# Refining an antibody Fv against ribosomal protein S30

The target was the 30S ribosomal protein S30 from *Nonlabens*, or possibly one domain of it. The modeled site lay mainly on β-strands and neighboring loops, where aromatic and charged side chains sat close together.

Target sequence: MEVVFNYQHVTGSTELEAYTKEKLQTIFDRYDWVTRADVFFRLENTSSRETGMIANIRLSAPGPRLFAEESHDTFKESVAKAVDQLKTQCEKRKASLIDHA

Starting Fv: VH: EVQLQESGPSLVKPSQTLSLTCSVTGDSITSGEWSWIRKFPGNKLEYMGYIIGLGLTYYHPSLKSRISITRDTSKNQHYLQLSSVTTEDTATYYCANIQNGYWGEGTLVTVSA VL: DIVLTQSPATLSVTPGDSVSLSCRASQSVYFFLHWYQQKSHESPRLLIKYVSESVSGIPSRFSGSGSGTDFTLSINSVETEDFGMYFCQQDITSFDTFGGGTKLEIK

The two are predicted to dock like this:
């Protein structure tokens, strides 16, 4: 599984990348048809709603790609919530893949 | 160095099946997304679909009834079949792995009576 | 479907000019917007990925900017080898779509 990181005007962190890979591993372990994750970190210029630490995660999989965006007080929380969204989407996709035969 | 090369007939009659081969060297088609894209006269590009390492495919809905993408991993090739062609299918056809930036040179296919 | 609208359709310039090419998406594509160059009789060449990320082997005069729905490819000091077609492409969720293209031609 490939995980690719992109930082949009924010400083990268090896700790954040390690945390993100750990959370994504729970997806890769369950859904072996997910081939790649593209992870983007940025700060949103919001009017004091949710501090704007945004994680965007796209999963490459058969069919339309899966995508989640979360914005929270820390990037780690945003990653955790985005991964939760993606798990729900992966379960739906799993059912659809069974119907391809 | 990764190279992709399209091959197949350059002229196809209406109602027939267009069949193209993409030969890949320098990388294995058992991993990644392997795609077909076409460019119409007038420079419009259309993403047609792809096949992945598990053999699963994904097709543009407008083509879903007519398109088939398959592969032969022992030859490191993937294939496009487009049935019931019309003159509107005249285009330059490319095979690609877009995520890694690999494109074939393209092959012009003309559909004409 | 997500529609990518490129403007202008044609841009006539003299070598040495600096130019900006526009791409607008019908809905947010976040950072999943890429730029390609295609010269006559060549295959598309990736110039910029993920809005603004440079690609190895591409001259530094090419740069990208934008967010959400509005994106720009900038060419600082156009050279004679830069004339050709420029496409934006999105791949956020479904059907990697291309814009209609901008033709960059000599004035």

Antibody residues carry the prefix H: or L: for the heavy or light chain, and target residues have none. Numbering is sequential along each chain rather than following an antibody scheme. All structures and binding effects were computed, and none was tested by experiment.

## 1. H:E33S/H:Y50R

In the starting design, H:E33 in CDR-H1 formed a salt bridge with R65, and H:Y50 in CDR-H2 hydrogen-bonded to the backbone of A61 and G63. With serine and arginine in their places, the Fv was predicted to bind far more weakly and was set aside. No reliable pose emerged. Arginine may have fitted the target loop poorly, although the two substitutions were not separated.

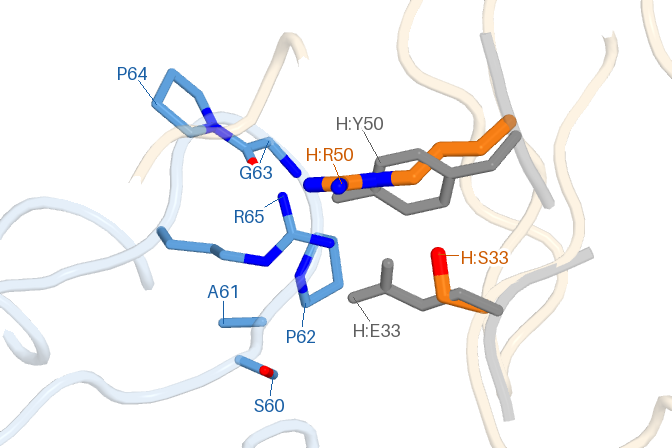
H:E33S/H:Y50R laid onto the earlier pose near target residues S60 to R65, with old side chains gray, new ones orange and the target blue. Throughout, dashed lines are the polar contacts of just the one model drawn; the text counts only contacts that most of the models share.

## 2. H:L56F/L:Y30R

H:L56 in CDR-H2, which rested on P62, became phenylalanine, while L:Y30 in CDR-L1, which lay against F67 and E69, became arginine. This variant was predicted to bind more tightly and became the best design so far.

H:F56 reached the helix residue L97 as well as P62, and L:R30 paired with E69 while still touching F67. The larger nonpolar surface, the complementary charge or both may have outweighed the loss of light-chain hydrogen bonds to N6 and D38.

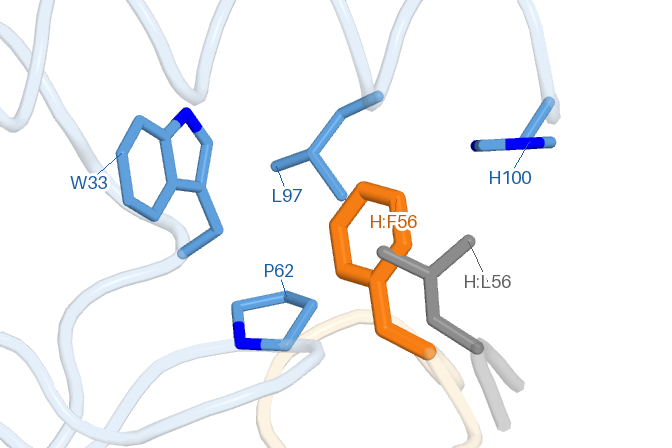
H:L56F with target residues W33, P62 and L97.

## 3. H:Y50I/L:S94F

Isoleucine replaced H:Y50, which bonded to the backbone of A61 and G63, and phenylalanine replaced L:S94, which touched P64 from CDR-L3. Predicted binding was much weaker, and the complex could not be modeled with confidence. Isoleucine has no hydroxyl to offer the backbone, and the new ring may also have crowded P64.

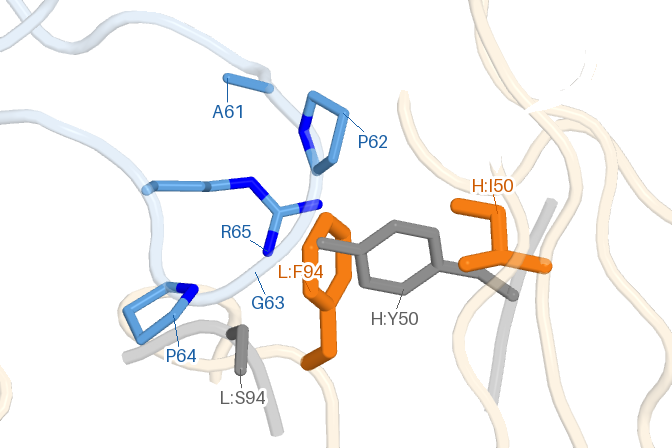
H:Y50I/L:S94F beside the target loop from A61 to R65.

## 4. H:Y50T/L:S94G

The same two loop-contacting residues next became threonine and glycine. Again the Fv was predicted to bind far more weakly, with no dependable pose. Threonine has a hydroxyl but probably lacked tyrosine's reach, while glycine removed the side chain beside P64. Three losses now implicated H:Y50, though each involved a second substitution.

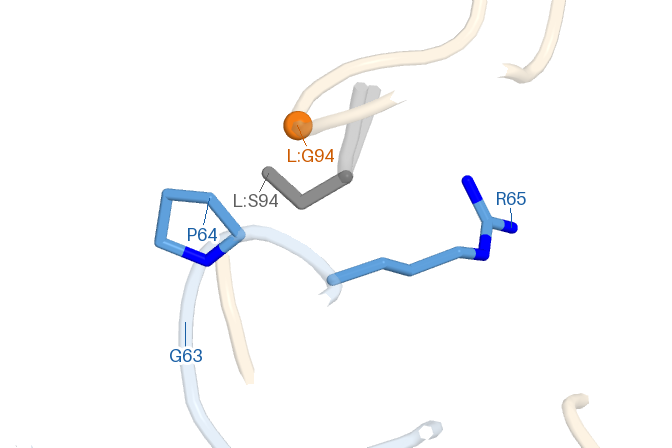
L:S94G with target residues G63, P64 and R65.

## 5. H:N100R

H:N100 in CDR-H3, which hydrogen-bonded to R36, was changed to arginine. The model predicted tighter binding, and the substitution was carried forward.

H:R100 formed a salt bridge with E2, suggesting that a long, positive side chain suited this acidic strand position. CDR-H2 also gained contacts with D32 and W33, which may have contributed.

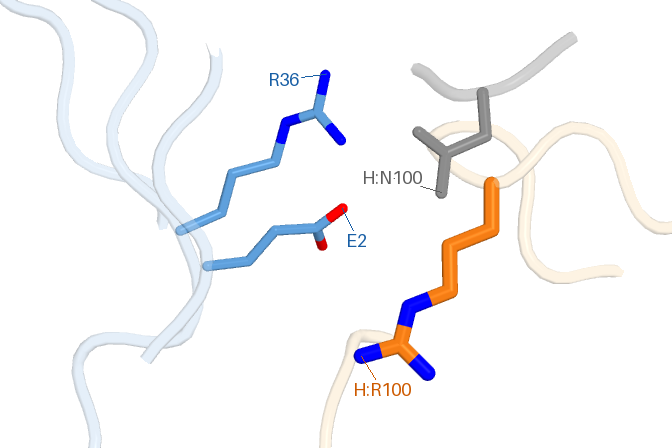
H:N100R with target residues E2 and R36.

## 6. L:F31L/L:F32I

Two CDR-L1 rings were exchanged for aliphatic side chains. L:F31 had touched Q8 and F40, and L:F32 had nestled against F40, R58 and F67. The variant was predicted to bind much more weakly. L:L31 only grazed Q8, and L:I32 retained just F40. Smaller, branched groups apparently could not cover this face of the sheet as flat rings did.

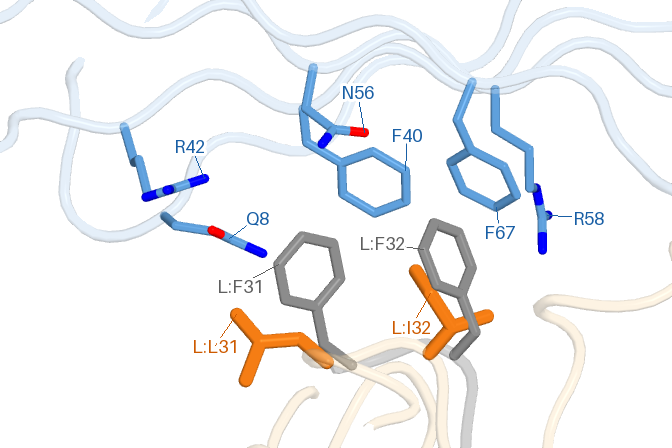
L:F31L/L:F32I with target residues including Q8, F40, R58 and F67.

## 7. H:L54F/L:Y50S

H:L54, in contact with D32 and W33, became phenylalanine, and L:Y50 in CDR-L2, which leaned on F40, became serine. Modeled binding weakened sharply, and no trustworthy pose was found. Removing a ring from beside F40 was one plausible cause, and added bulk in CDR-H2 was another.

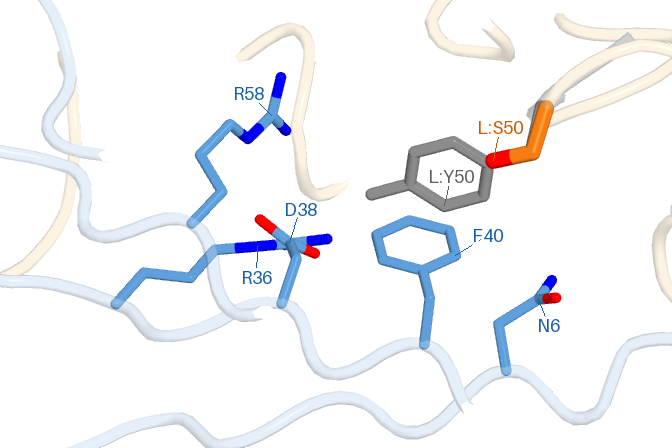
L:Y50S with target residues including D38, F40 and R58.

## 8. H:R100N/L:R30E

This variant returned H:R100, the partner of E2, to asparagine and reversed the charge of L:R30, which by then only brushed N56 and E69. It was predicted to bind more weakly, so both arginines stayed.

H:N100 regained its hydrogen bond to R36, but the E2 salt bridge disappeared, as did a backbone hydrogen bond between H:Q99 and R36. L:E30 scarcely reached N56. Undoing variant 5 probably cost binding, and a negative charge near E69 may have added to the loss.

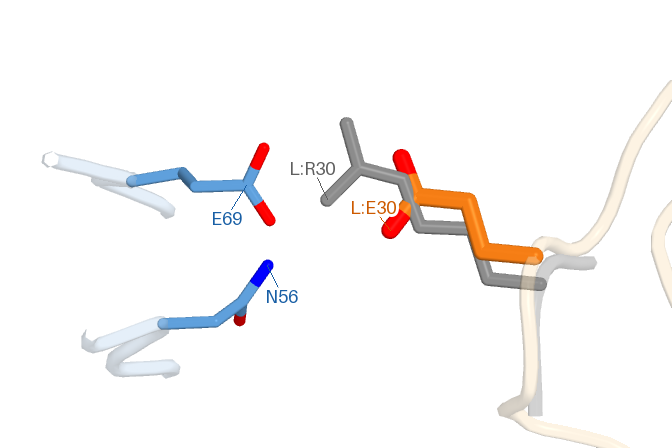
L:R30E with target residues N56 and E69.

## 9. H:Q99E

Glutamate replaced H:Q99 in CDR-H3, which lay against R36, made a backbone hydrogen bond with it and also bonded to S60. The Fv was predicted to bind far more weakly, leaving variant 5 as the best design so far.

H:E99 gained a salt bridge with R36 and kept the S60 bond. However, the backbone bond was lost, along with CDR-H2 contacts to D32, W33 and L97. In this background, the new charge pair apparently did not compensate.

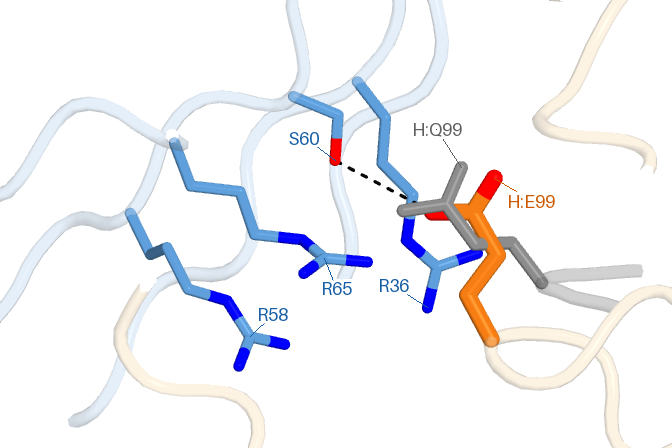
H:Q99E with target residues R36, R58, S60 and R65.

## 10. H:F56W/L:F32L

H:F56, then touching W33, P62 and L97, grew to tryptophan, while L:F32, against F40, R58 and F67, shrank to leucine. Much weaker binding was predicted. Tryptophan kept the same partners, although H:Y58 lost P64, whereas leucine retained only F67. Together with variant 6, this suggested a need for the L:F32 ring without isolating its effect.

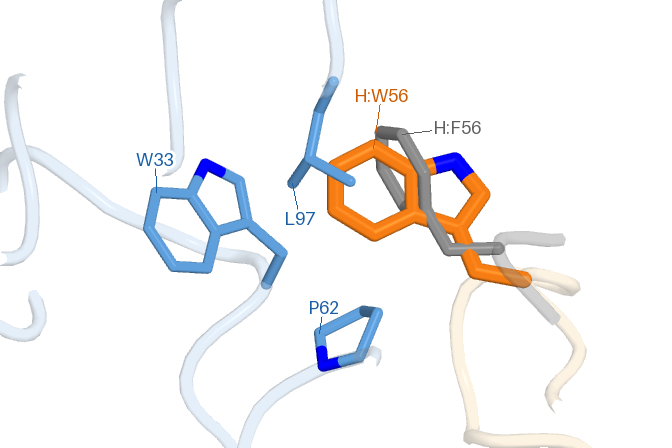
H:F56W with target residues W33, P62 and L97.

## 11. L:D91P/L:D96E

In CDR-L3, L:D91 held R58 through a salt bridge and a backbone hydrogen bond, and L:D96 paired with R65. Substituting proline and glutamate gave a variant predicted to bind far more weakly, with an uncertain placement on the target. Proline removed a charge and may have distorted the loop, while the longer glutamate may have misplaced its carboxylate.

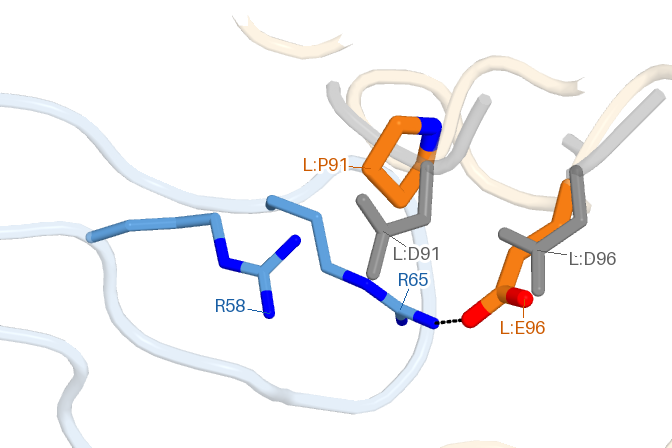
L:D91P/L:D96E with target residues R58 and R65.

## 12. H:Q99E/L:I92F

Glutamate again replaced H:Q99 beside R36 and S60, this time with phenylalanine replacing L:I92, a CDR-L3 neighbor of F67. The pair was predicted to bind more tightly, and both substitutions were kept.

L:F92 lay against F67, and L:T93 gained packing with R65. H:E99 now formed salt bridges with both R36 and R65, despite sitting near the negative D38. Because variant 9 differed only at L:92, phenylalanine accounted for the reversal in this background. Ring-to-ring packing may have seated the Fv so that the glutamate became more useful.

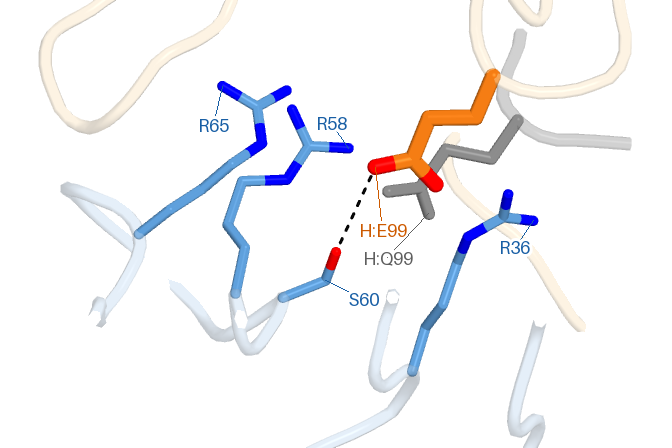
H:Q99E among target residues R36, R58, S60 and R65.

## 13. L:F31Y/L:T93N

L:F31, which touched F40 and N56, became tyrosine. L:T93, which packed against R65 and shared a backbone-to-backbone hydrogen bond with it, became asparagine. Predicted binding fell steeply.

L:Y31 kept F40, reached Q8 and hydrogen-bonded to N56, while L:N93 preserved the backbone bond but lost the packing. That loss may have mattered, but the contacts did not explain so large a decline.

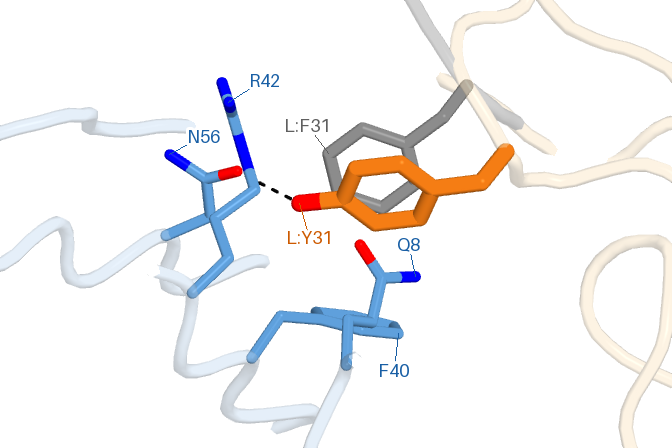
L:F31Y with target residues Q8, F40, R42 and N56.

## 14. H:Y58L/L:F92S

Leucine replaced H:Y58, which covered G63 and P64 from CDR-H2, and serine replaced L:F92 beside F67. This Fv was predicted to bind much more weakly. H:L58 lost P64, and L:S92 left F67 for glancing contacts with R58 and R65. The bond from H:E99 to S60 also vanished, suggesting that removing both rings loosened the surrounding interface.

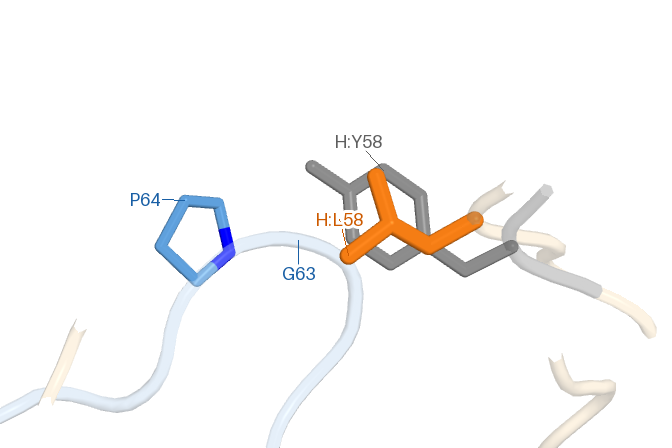
H:Y58L with target residues G63 and P64.

## 15. L:Y50N/L:T93N

Asparagine was placed at both L:Y50, against F40, and L:T93, against R65. The model predicted far weaker binding. L:N50 still touched F40, and L:N93 again kept only its backbone bond. These modest changes left the size of the loss unexplained, although the parallel with variant 13 suggested that threonine's branched shape mattered.

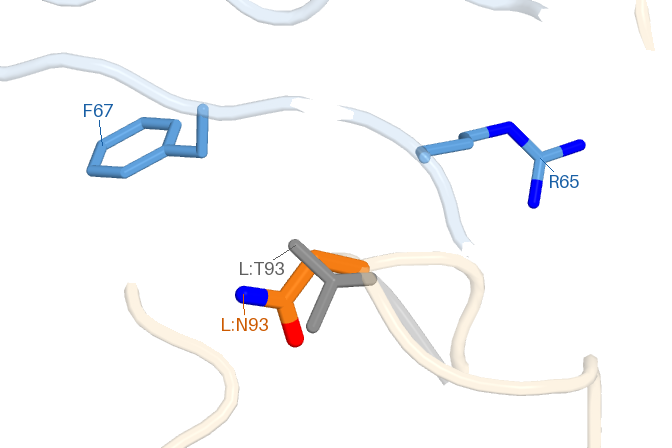
L:T93N with target residues R65 and F67.

## 16. H:I29V/H:E33R

In CDR-H1, valine replaced H:I29, which had no consistent target contact, and arginine replaced H:E33, the salt-bridge partner of R65. The variant was predicted to bind more tightly than variant 12, and both substitutions were retained.

The contacts offered no clear reason. H:V29 still made no stable contact, H:R33 sat near the positive R65, L:R30 approached the positive R42, and H:Y50 lost its bond to A61, although H:L54 regained D32. Perhaps H:E99 and L:D96 already balanced the charge on R65.

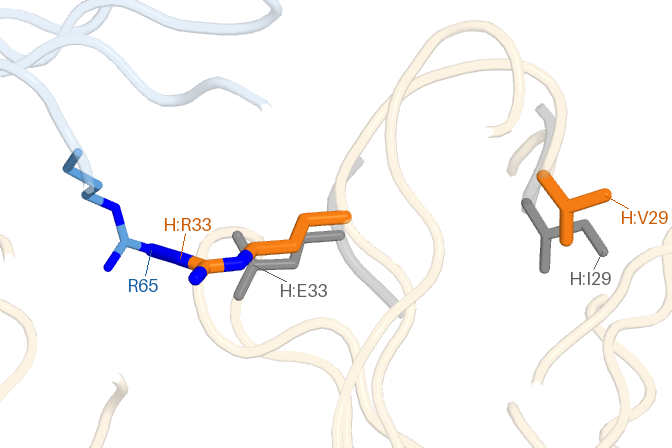
H:I29V/H:E33R with target residue R65.

## The resulting design

Variant 16 was the best overall, carrying H:I29V/H:E33R/H:L56F/H:Q99E/H:N100R and L:Y30R/L:I92F. It was predicted to bind far more tightly than the starting Fv, and its interface was modeled with confidence.

Final Fv: VH: EVQLQESGPSLVKPSQTLSLTCSVTGDSVTSGRWSWIRKFPGNKLEYMGYIIGLGFTYYHPSLKSRISITRDTSKNQHYLQLSSVTTEDTATYYCANIERGYWGEGTLVTVSA VL: DIVLTQSPATLSVTPGDSVSLSCRASQSVRFFLHWYQQKSHESPRLLIKYVSESVSGIPSRFSGSGSGTDFTLSINSVETEDFGMYFCQQDFTSFDTFGGGTKLEIK

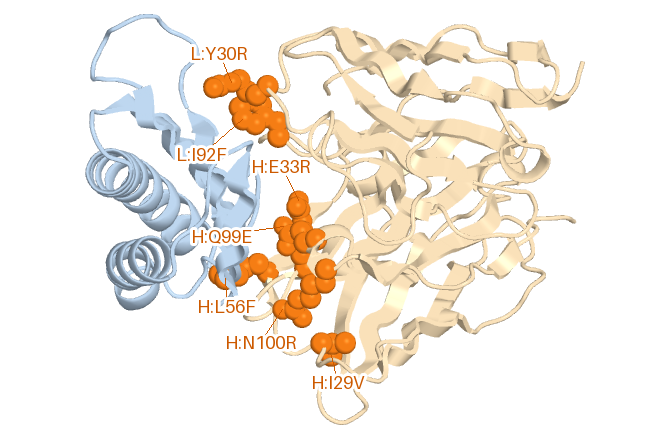
The final complex, with the target pale blue, the binder pale orange and side chains that differ from the start as orange spheres.

## What the predictions favored

On the strands, the predictions favored aromatic rings around F40 and F67, supplied by L:F31, L:F32, L:Y50 and L:F92. Along the loop, they favored H:Y50 for bonding to the G63 backbone, H:Y58 over P64, and H:F56 spanning W33, P62 and L97.

Among polar groups, they favored L:D91 against R58, L:D96 and L:T93 against R65, and arginines at H:100 and L:30 facing E2 and E69. Glutamate at H:99 was favored only alongside L:F92, and an acid at H:33 was ultimately dispensable.

The changes to avoid, inferred mostly from paired substitutions, were replacing H:Y50, trading interface rings for smaller side chains, and disturbing the CDR-L3 aspartates or L:T93. A new salt bridge or hydrogen bond did not by itself ensure tighter predicted binding.